# Editing an antibody Fv against a GCN5 family acetyltransferase

The target was a GCN5 family acetyltransferase from Enterobacteriaceae.

Target sequence: MSVVSNRGGRSLGAARTFVVCKRDTKQVVGFYSLATGSVNHVEAMGSLRRNMPDPIPVIILARLAVDVSYRGQGLGADLLHDAVLRCYRVAENIGVRAIMVHALTEEAKNFYLHHGFKASQTQERTLFLKLPQ

Starting Fv, numbered sequentially along each chain: VH: QVQLVQSGAEVKKPGSSVKVSCKASGGSFIDYAFSWVRQAPGQGLEYLGYILPLLGYTNYNEKFKGRVTITADKSTSTAYMELSSLRSEDTAVYYCARDTNGDSRYIGSLAVWGQGTMVTVSS VL: DVVMTQSPLSLPVTLGQPASISCRSSQSLYSELRGNRLNWFQQRPGQSPRRLIYKGSNRDSGVPDRFSGSGSGTDFTLKISRVEAEDVGVYYCMQNLQPPLTFGQGTKLEIK

Structure prediction before any mutation:
Amino acid sequence: MSVVSNRGGRSLGAARTFVVCKRDTKQVVGFYSLATGSVNHVEAMGSLRRNMPDPIPVIILARLAVDVSYRGQGLGADLLHDAVLRCYRVAENIGVRAIMVHALTEEAKNFYLHHGFKASQTQERTLFLKLPQ
Amino acid sequence: QVQLVQSGAEVKKPGSSVKVSCKASGGSFIDYAFSWVRQAPGQGLEYLGYILPLLGYTNYNEKFKGRVTITADKSTSTAYMELSSLRSEDTAVYYCARDTNGDSRYIGSLAVWGQGTMVTVSS
Amino acid sequence: DVVMTQSPLSLPVTLGQPASISCRSSQSLYSELRGNRLNWFQQRPGQSPRRLIYKGSNRDSGVPDRFSGSGSGTDFTLKISRVEAEDVGVYYCMQNLQPPLTFGQGTKLEIK
């Protein structure tokens, strides 16, 4: 299983989408998107905002989705792992401090909590994962 | 050329705990799952669980009912397995293993193995 | 849990002759996304296990081409085209379709 970028030069640079396809096909069975953004201190969790500018520079995990026919096979966790690893590499060279995600459902929120994300103190379905400095 | 070097042999009393380390070198530590497998004398291989160091996600074999704890220290590239409430049946060689390809990052195929750590539980 | 059953459990082989080890799973190990979730390991006397084959048929780097894996779904086979003295040891199949990872009982290969 490989995750490849599917958003080329037509993108205005607002987001990059990464996809996984069924073996030997171009049938997309899952994807996620990354974008840059920022978070005000009032919206951030305490440990995230210490010694930080306001607003805090973040990477937004805009979408993470798996085709319903392929759920239950660990694909969502694989996509999340790929996204976080990619953000870790970005943070080595660029001053981003966290990954932020908006969970659309309680199920999605629980998925991110299970994988080490922490809920915002002001927005229950907004979650953060702190990146290394 | 990933290498996994485990801590040395241990002799333990029943009811105590053991913590085995597995230091990775020669490759990325955070990219892949680290799994723990044991082998009692003259017996086959038995899975204990794994960790994904990047996120700290763990999966444990329910057979051990919470006696096993697997952790990772990204700063030292070291995975750990702790087994508590030891019994004589826990006498085994304990192996760590890691995947070297990305096709199953959280359900590893155990591509690279440590040298093993003999844990002997006796009174 | 996925049950993995190997046969034979003991395999005496004349040097230079072929050997074949069967592994059967209690459910299909095929994943549309990840292929066959079946692995083969060799454990020489006194050593750690060494992976030989992954995804049912893919040989690891450094593994001699006399080793091959085949099969799909629930039935898999490890073959050694010409057994050499260094092949003595115990061979295990393992599924990594779903946790807990489970192994076959092992097949002890000996030169007779």

All structures and binding outcomes here were computed, and none was measured.

## Heavy-chain Arg105Gly/light-chain Arg34Ile

This variant ranked far worse than the starting design, which remained the current lead. Heavy-chain Arg105 had hydrogen-bonded to target His81, while light-chain Arg34 had bonded to the backbone of target Gln73 and formed a salt bridge with Asp78. Neither glycine nor isoleucine offers a polar side chain, which may explain why no reliable complex emerged.

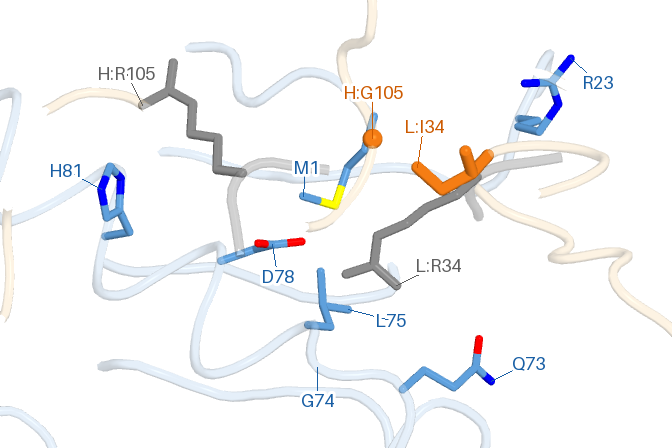
Heavy-chain Arg105Gly/light-chain Arg34Ile overlaid on the earlier pose near target Gln73, Asp78 and His81, with old side chains gray, new ones orange and target residues blue. Each close-up shows one of several predicted models, with close polar atoms joined by dashes; the description keeps to bonds found in a majority of the models.

## Heavy-chain Ile107Arg/light-chain Arg34Tyr

These edits were predicted to strengthen binding and were carried forward. Heavy-chain Ile107 had made no consistent contact, but Arg107 took over the bonds from light-chain Arg34 to target Gln73 and Asp78. Light-chain Tyr34 also hydrogen-bonded to Asp78 and touched target Met1. Elsewhere, the light chain gained contacts with target Arg23 and Val29, while heavy-chain Arg105 left target His81. Relocating the arginine plausibly preserved the charge pairing while making room for tyrosine, though neither edit was tested alone.

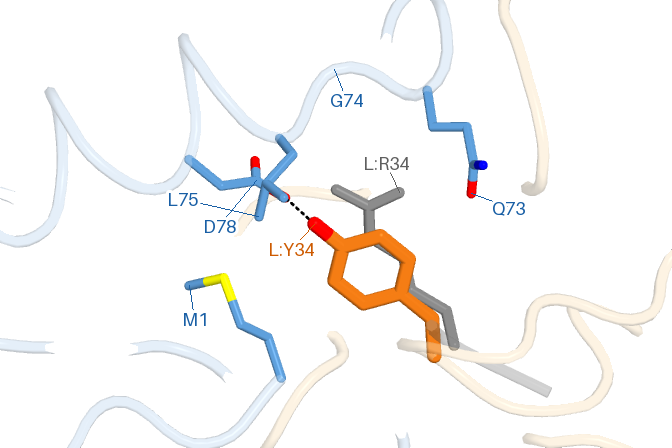
Light-chain Arg34Tyr with target Met1, Gln73 and Asp78.

## Heavy-chain Arg107Trp/light-chain Glu32Gln

The pair was predicted to be severely damaging and was dropped. Tryptophan could not reproduce the salt bridge from heavy-chain Arg107 to target Asp78, nor glutamine that from light-chain Glu32 to target Lys22. The variant could not be placed reliably, so lost charge pairing and added bulk were only possible explanations.

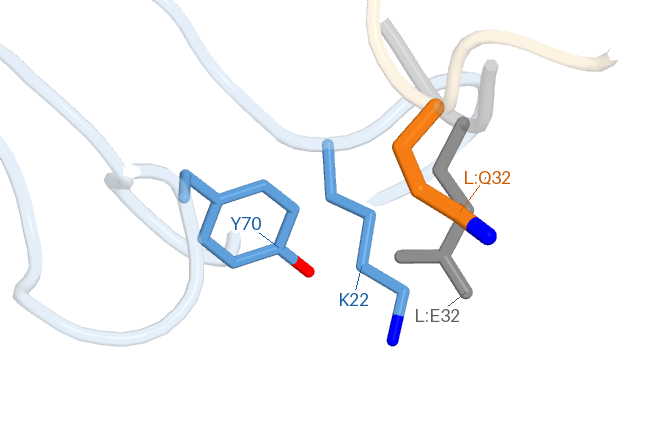
Light-chain Glu32Gln overlaid on the earlier pose beside target Lys22 and Tyr70.

## Heavy-chain Leu55Phe

This edit ranked worse, and the current lead kept its leucine. Heavy-chain Leu55 had rested against target Leu80, His81, Val84 and His115. Phenylalanine retained most of these neighbours but exchanged His115 for Leu129. Although both side chains are hydrophobic, the rigid ring may have fitted less well beside target His115.

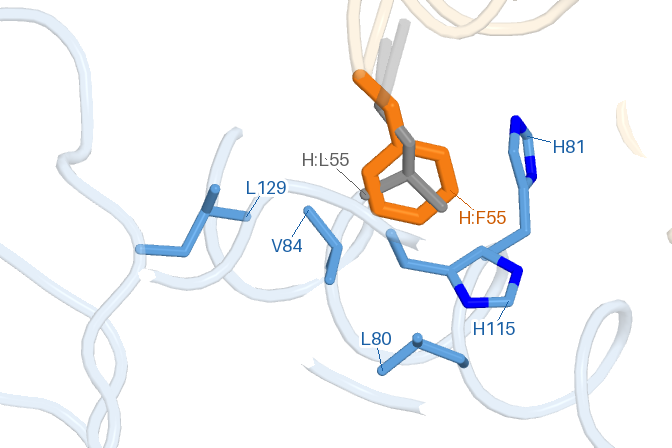
Heavy-chain Leu55Phe among target Leu80, His81, Val84, His115 and Leu129.

## Heavy-chain Leu54Ile/Arg107Gly

Binding was predicted to weaken greatly, so neither edit was kept. Heavy-chain Leu54 had nestled among target His81, Val84, Leu85 and Tyr88, a fit that isoleucine's earlier branch point might disturb. Glycine also removed the heavy-chain side chain that reached target Gln73 and Asp78. No dependable complex was obtained, and either edit could have been responsible.

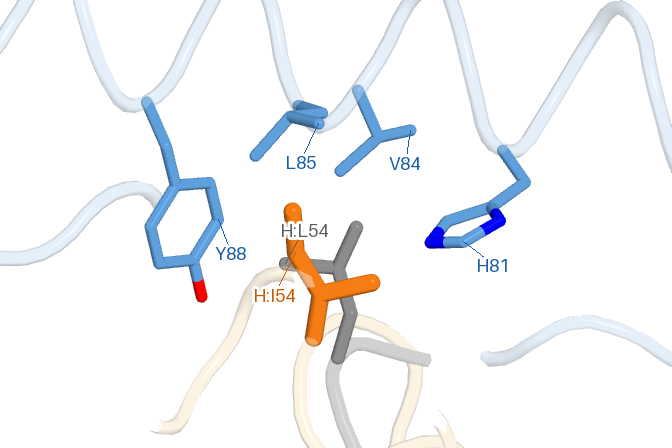
Heavy-chain Leu54Ile with target His81, Val84, Leu85 and Tyr88.

## Heavy-chain Leu55Arg/Tyr106Leu

This variant ranked about level with the current lead and did not replace it. Heavy-chain Arg55 gave up leucine's contacts with target Leu80, His81 and Val84, but hydrogen-bonded to His115 and reached Leu129. Heavy-chain Leu106 kept tyrosine's contact with target His81 and added Ala77 and Asp78. The gains may have offset the lost hydrophobic packing.

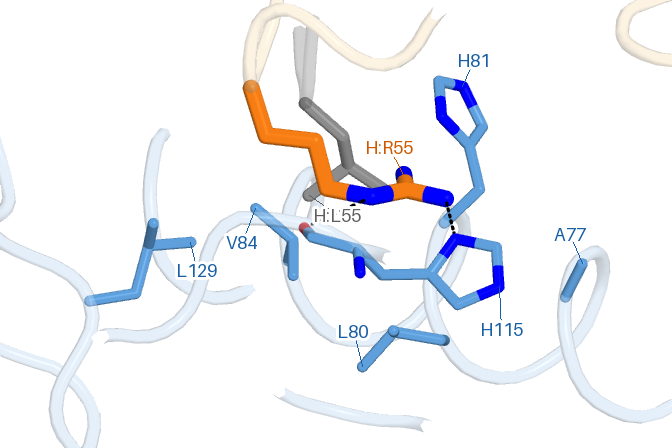
Heavy-chain Leu55Arg near target Val84, His115 and Leu129.

## Heavy-chain Tyr106Arg/light-chain Glu32Lys

These edits were predicted to weaken binding and were set aside. Heavy-chain Arg106 gained a salt bridge to target Asp78. Light-chain Lys32, however, merely lay against target Tyr70, losing glutamate's salt bridge to Lys22 and hydrogen bonds to Tyr70 and the Arg23 backbone. Light-chain Leu33 also left target Val29. The light-chain losses apparently outweighed the new charge pair.

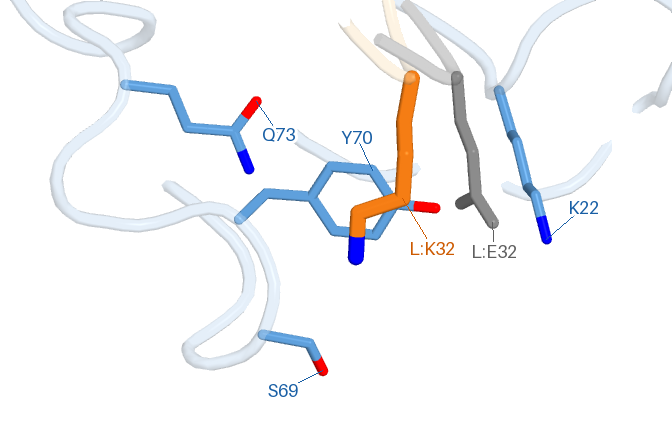
Light-chain Glu32Lys with target Lys22, Ser69, Tyr70 and Gln73.

## Heavy-chain Leu55Asn/Arg107Lys

The variant ranked far worse, leaving the current lead unchanged. Asparagine put a short polar group where heavy-chain Leu55 had met target Leu80 and Val84. Lysine preserved the charge of heavy-chain Arg107 but lacked its broad guanidinium group, which may have been needed to engage target Gln73 and Asp78 together. The modelled arrangement was too uncertain to confirm either explanation.

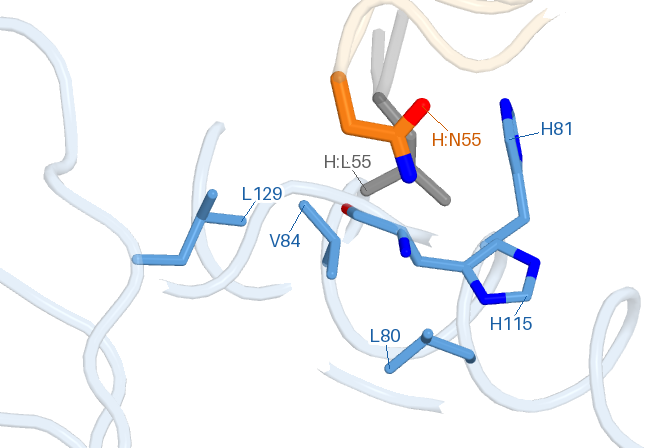
Heavy-chain Leu55Asn overlaid on the earlier pose near target Leu80, Val84 and His115.

## Heavy-chain Leu54Phe

On its own, this edit was predicted to be highly damaging, and it was discarded. Leucine had fitted against the target helix bearing His81, Val84, Leu85 and Tyr88, whereas phenylalanine yielded no trustworthy complex. This suggested a snug site with little room for an aromatic ring.

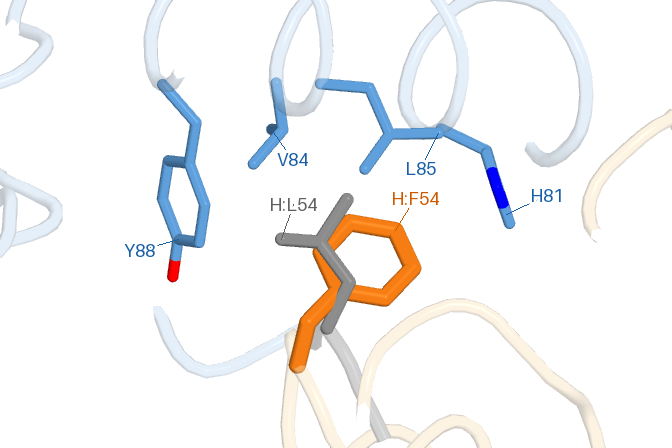
Heavy-chain Leu54Phe beside target His81, Val84, Leu85 and Tyr88.

## Heavy-chain Leu52Phe/light-chain Ser31Tyr

This combination ranked worse and was not retained. Heavy-chain Phe52 touched target His81 as leucine had, while light-chain Tyr31 traded serine's hydrogen bond to target Gln73 for one to Asp78 and contact with Leu75. The Fv shifted, separating heavy-chain Ile30 and Leu54 from target Leu85, and Leu54 from His81. The larger side chains may have gained local contacts at the expense of the overall fit.

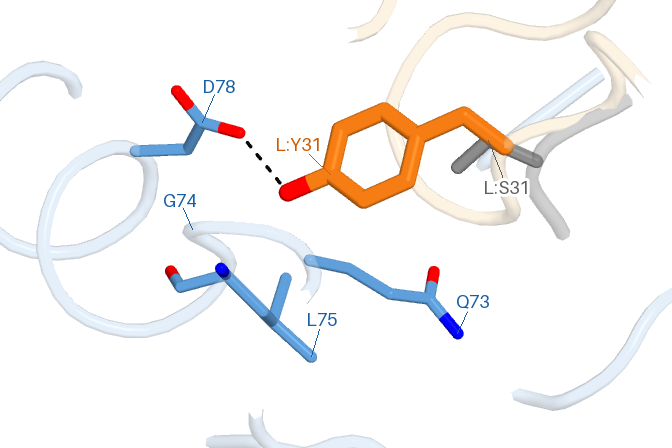
Light-chain Ser31Tyr near target Gln73, Leu75 and Asp78, with the old binder overlaid on the new pose.

## Heavy-chain Tyr106Ser/light-chain Tyr34Met

Predicted binding weakened sharply, and both tyrosines stayed. Heavy-chain Tyr106 had leaned on target His81, and light-chain Tyr34 had touched target Met1 and hydrogen-bonded to Asp78. Serine offers less packing surface and methionine has no hydroxyl, so either change might explain the lack of a well-defined complex.

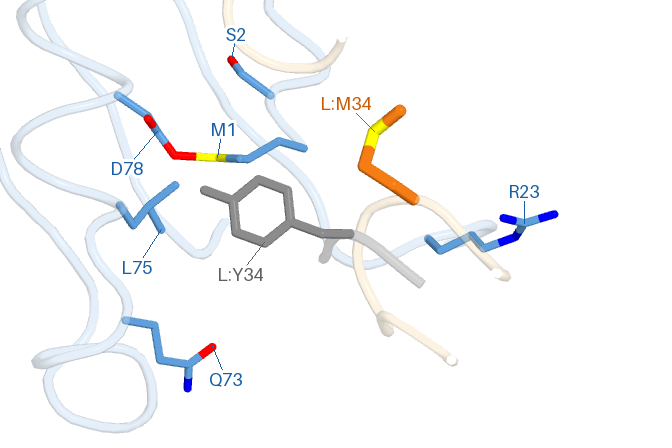
Light-chain Tyr34Met with target Met1, Leu75 and Asp78.

## Heavy-chain Tyr57Val

This edit was predicted to be advantageous and entered the current lead. Tyrosine had contacted target His114 and His115, whereas valine touched only His115. A compact side chain may have been easier to accommodate, but the contacts alone did not explain the gain.

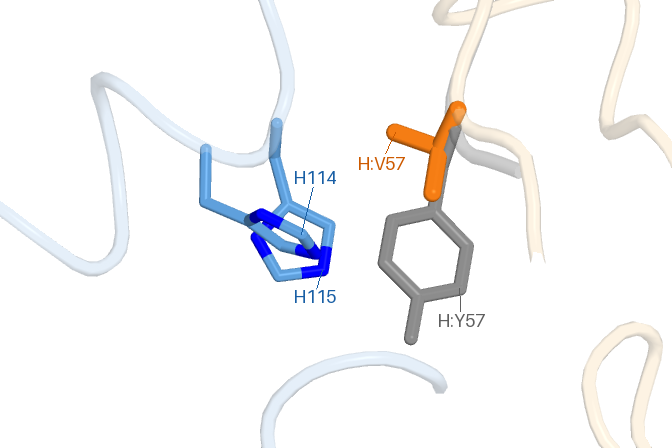
Heavy-chain Tyr57Val beside target His114 and His115.

## Heavy-chain Val57His/Tyr106Ala

The variant ranked worse and was dropped. In the current lead, heavy-chain Val57 met target His115, and heavy-chain Tyr106 now lay against target Asp78. Neither replacement held a consistent contact, and heavy-chain Leu55 lost target His81. A new salt bridge from heavy-chain Arg105 to target Asp82 seemingly could not compensate for the reduced packing.

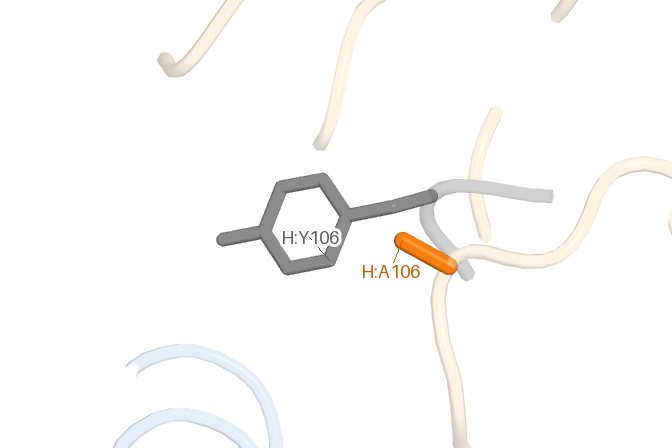
Heavy-chain Tyr106Ala with the old binder overlaid on the new pose and no target residue near enough to draw.

## Heavy-chain Arg105Tyr/light-chain Gly35Glu

Together, these edits ranked better, and the variant became the current lead. Heavy-chain Arg105 had only grazed target Leu85, but tyrosine settled against Ala77 and His81 and hydrogen-bonded to His115. Light-chain Glu35 turned glycine's marginal contact with target Arg23 into a salt bridge. Heavy-chain Asp103 also reached target Met1, although light-chain Glu32 lost its backbone bond to target Arg23 and light-chain Leu33 left target Leu75. Both edits gave underused positions complementary partners, so either could have driven the gain.

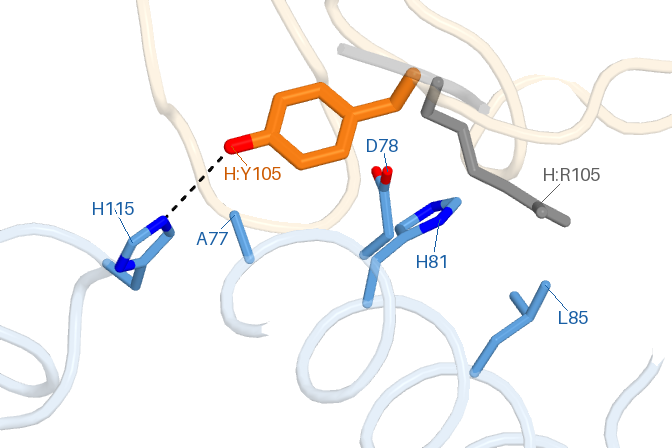
Heavy-chain Arg105Tyr among target Ala77, His81, Leu85 and His115.

## Heavy-chain Tyr105His/light-chain Tyr34Asn

This pair was predicted to weaken binding substantially and was rejected. Heavy-chain His105 touched target Met1 in place of Ala77, His81 and His115. Light-chain Asn34 lost the hydrogen bond to target Asp78 and only brushed Lys22, Arg23 and Thr25. The Fv moved, and heavy-chain Ser104 and Arg107 lost their respective bonds to target Asp78 and Gln73. The shorter side chains probably lacked tyrosine's reach.

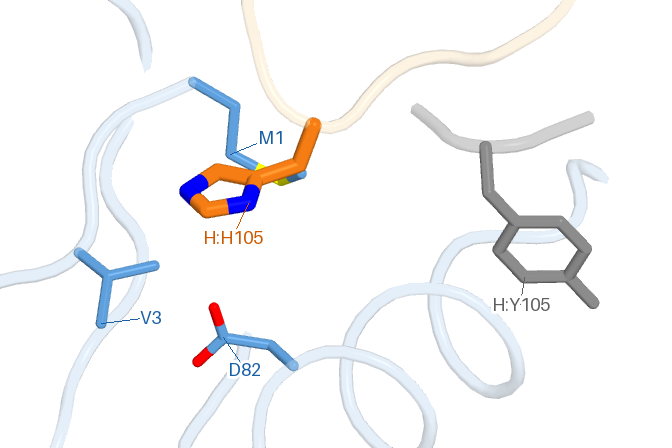
Heavy-chain Tyr105His near target Met1, Val3 and Asp82, with the old binder overlaid on the new pose.

## Heavy-chain Tyr106Asn/light-chain Glu32Arg

The edits were predicted to be tolerated, with no clear gain, and the current lead stood. Heavy-chain Tyr106, by then bonded to the backbone of target Gln73 and Gly74, gave way to an asparagine that hydrogen-bonded to Asp78. Light-chain Arg32 lost the salt bridge to target Lys22 but bonded to the Ser69 backbone and rested against Tyr70. These new polar contacts may have balanced those lost.

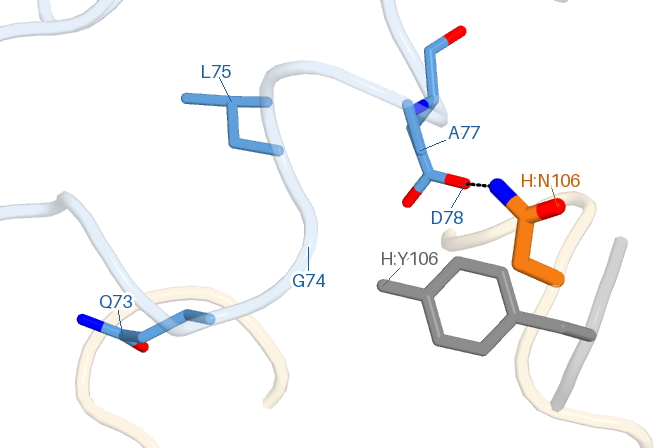
Heavy-chain Tyr106Asn with target Gln73, Gly74 and Asp78.

## Heavy-chain Tyr57Val/Arg105Tyr/Ile107Arg with light-chain Arg34Tyr/Gly35Glu

The best design overall carried these edits. It ranked far better than the starting Fv, and its interface was predicted with confidence.

Final sequence: VH: QVQLVQSGAEVKKPGSSVKVSCKASGGSFIDYAFSWVRQAPGQGLEYLGYILPLLGVTNYNEKFKGRVTITADKSTSTAYMELSSLRSEDTAVYYCARDTNGDSYYRGSLAVWGQGTMVTVSS VL: DVVMTQSPLSLPVTLGQPASISCRSSQSLYSELYENRLNWFQQRPGQSPRRLIYKGSNRDSGVPDRFSGSGSGTDFTLKISRVEAEDVGVYYCMQNLQPPLTFGQGTKLEIK

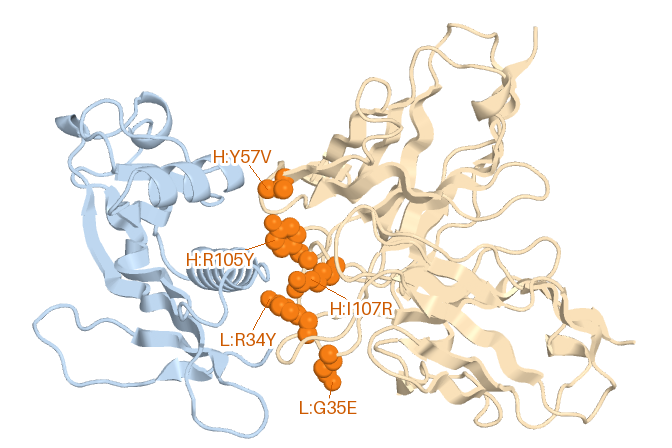
The whole final complex, with the target pale blue, the binder pale orange and side chains that differ from the start as orange spheres.

## What the predictions favored

Against the target helix spanning His81 to Tyr88, the predictions favored aliphatic side chains: heavy-chain Ile30, Leu52, Leu54 and Leu55, with a compact Val57 beside target His115. Single edits supported leucine over phenylalanine at heavy-chain positions 54 and 55, and valine over tyrosine at 57. Arginine at 55 was tolerated in a paired variant that maintained contact with target His115.

Around target Gln73 and Asp78, they favored long hydrogen-bond donors, namely heavy-chain Arg107 and light-chain Tyr34. Heavy-chain Tyr105 linked target His81 and His115, while acidic light-chain Glu32 and Glu35 matched target Lys22 and Arg23. These preferences all came from paired edits, leaving individual contributions uncertain. Heavy-chain position 106 and light-chain position 32 allowed some substitutions that supplied alternative contacts.

The predictions argued against extra aromatic bulk in the heavy-chain leucine cluster, especially at position 54. They also disfavored replacing heavy-chain Arg107, heavy-chain Tyr105 or light-chain Tyr34, since every paired variant that did so ranked far worse, even when the substitution looked conservative.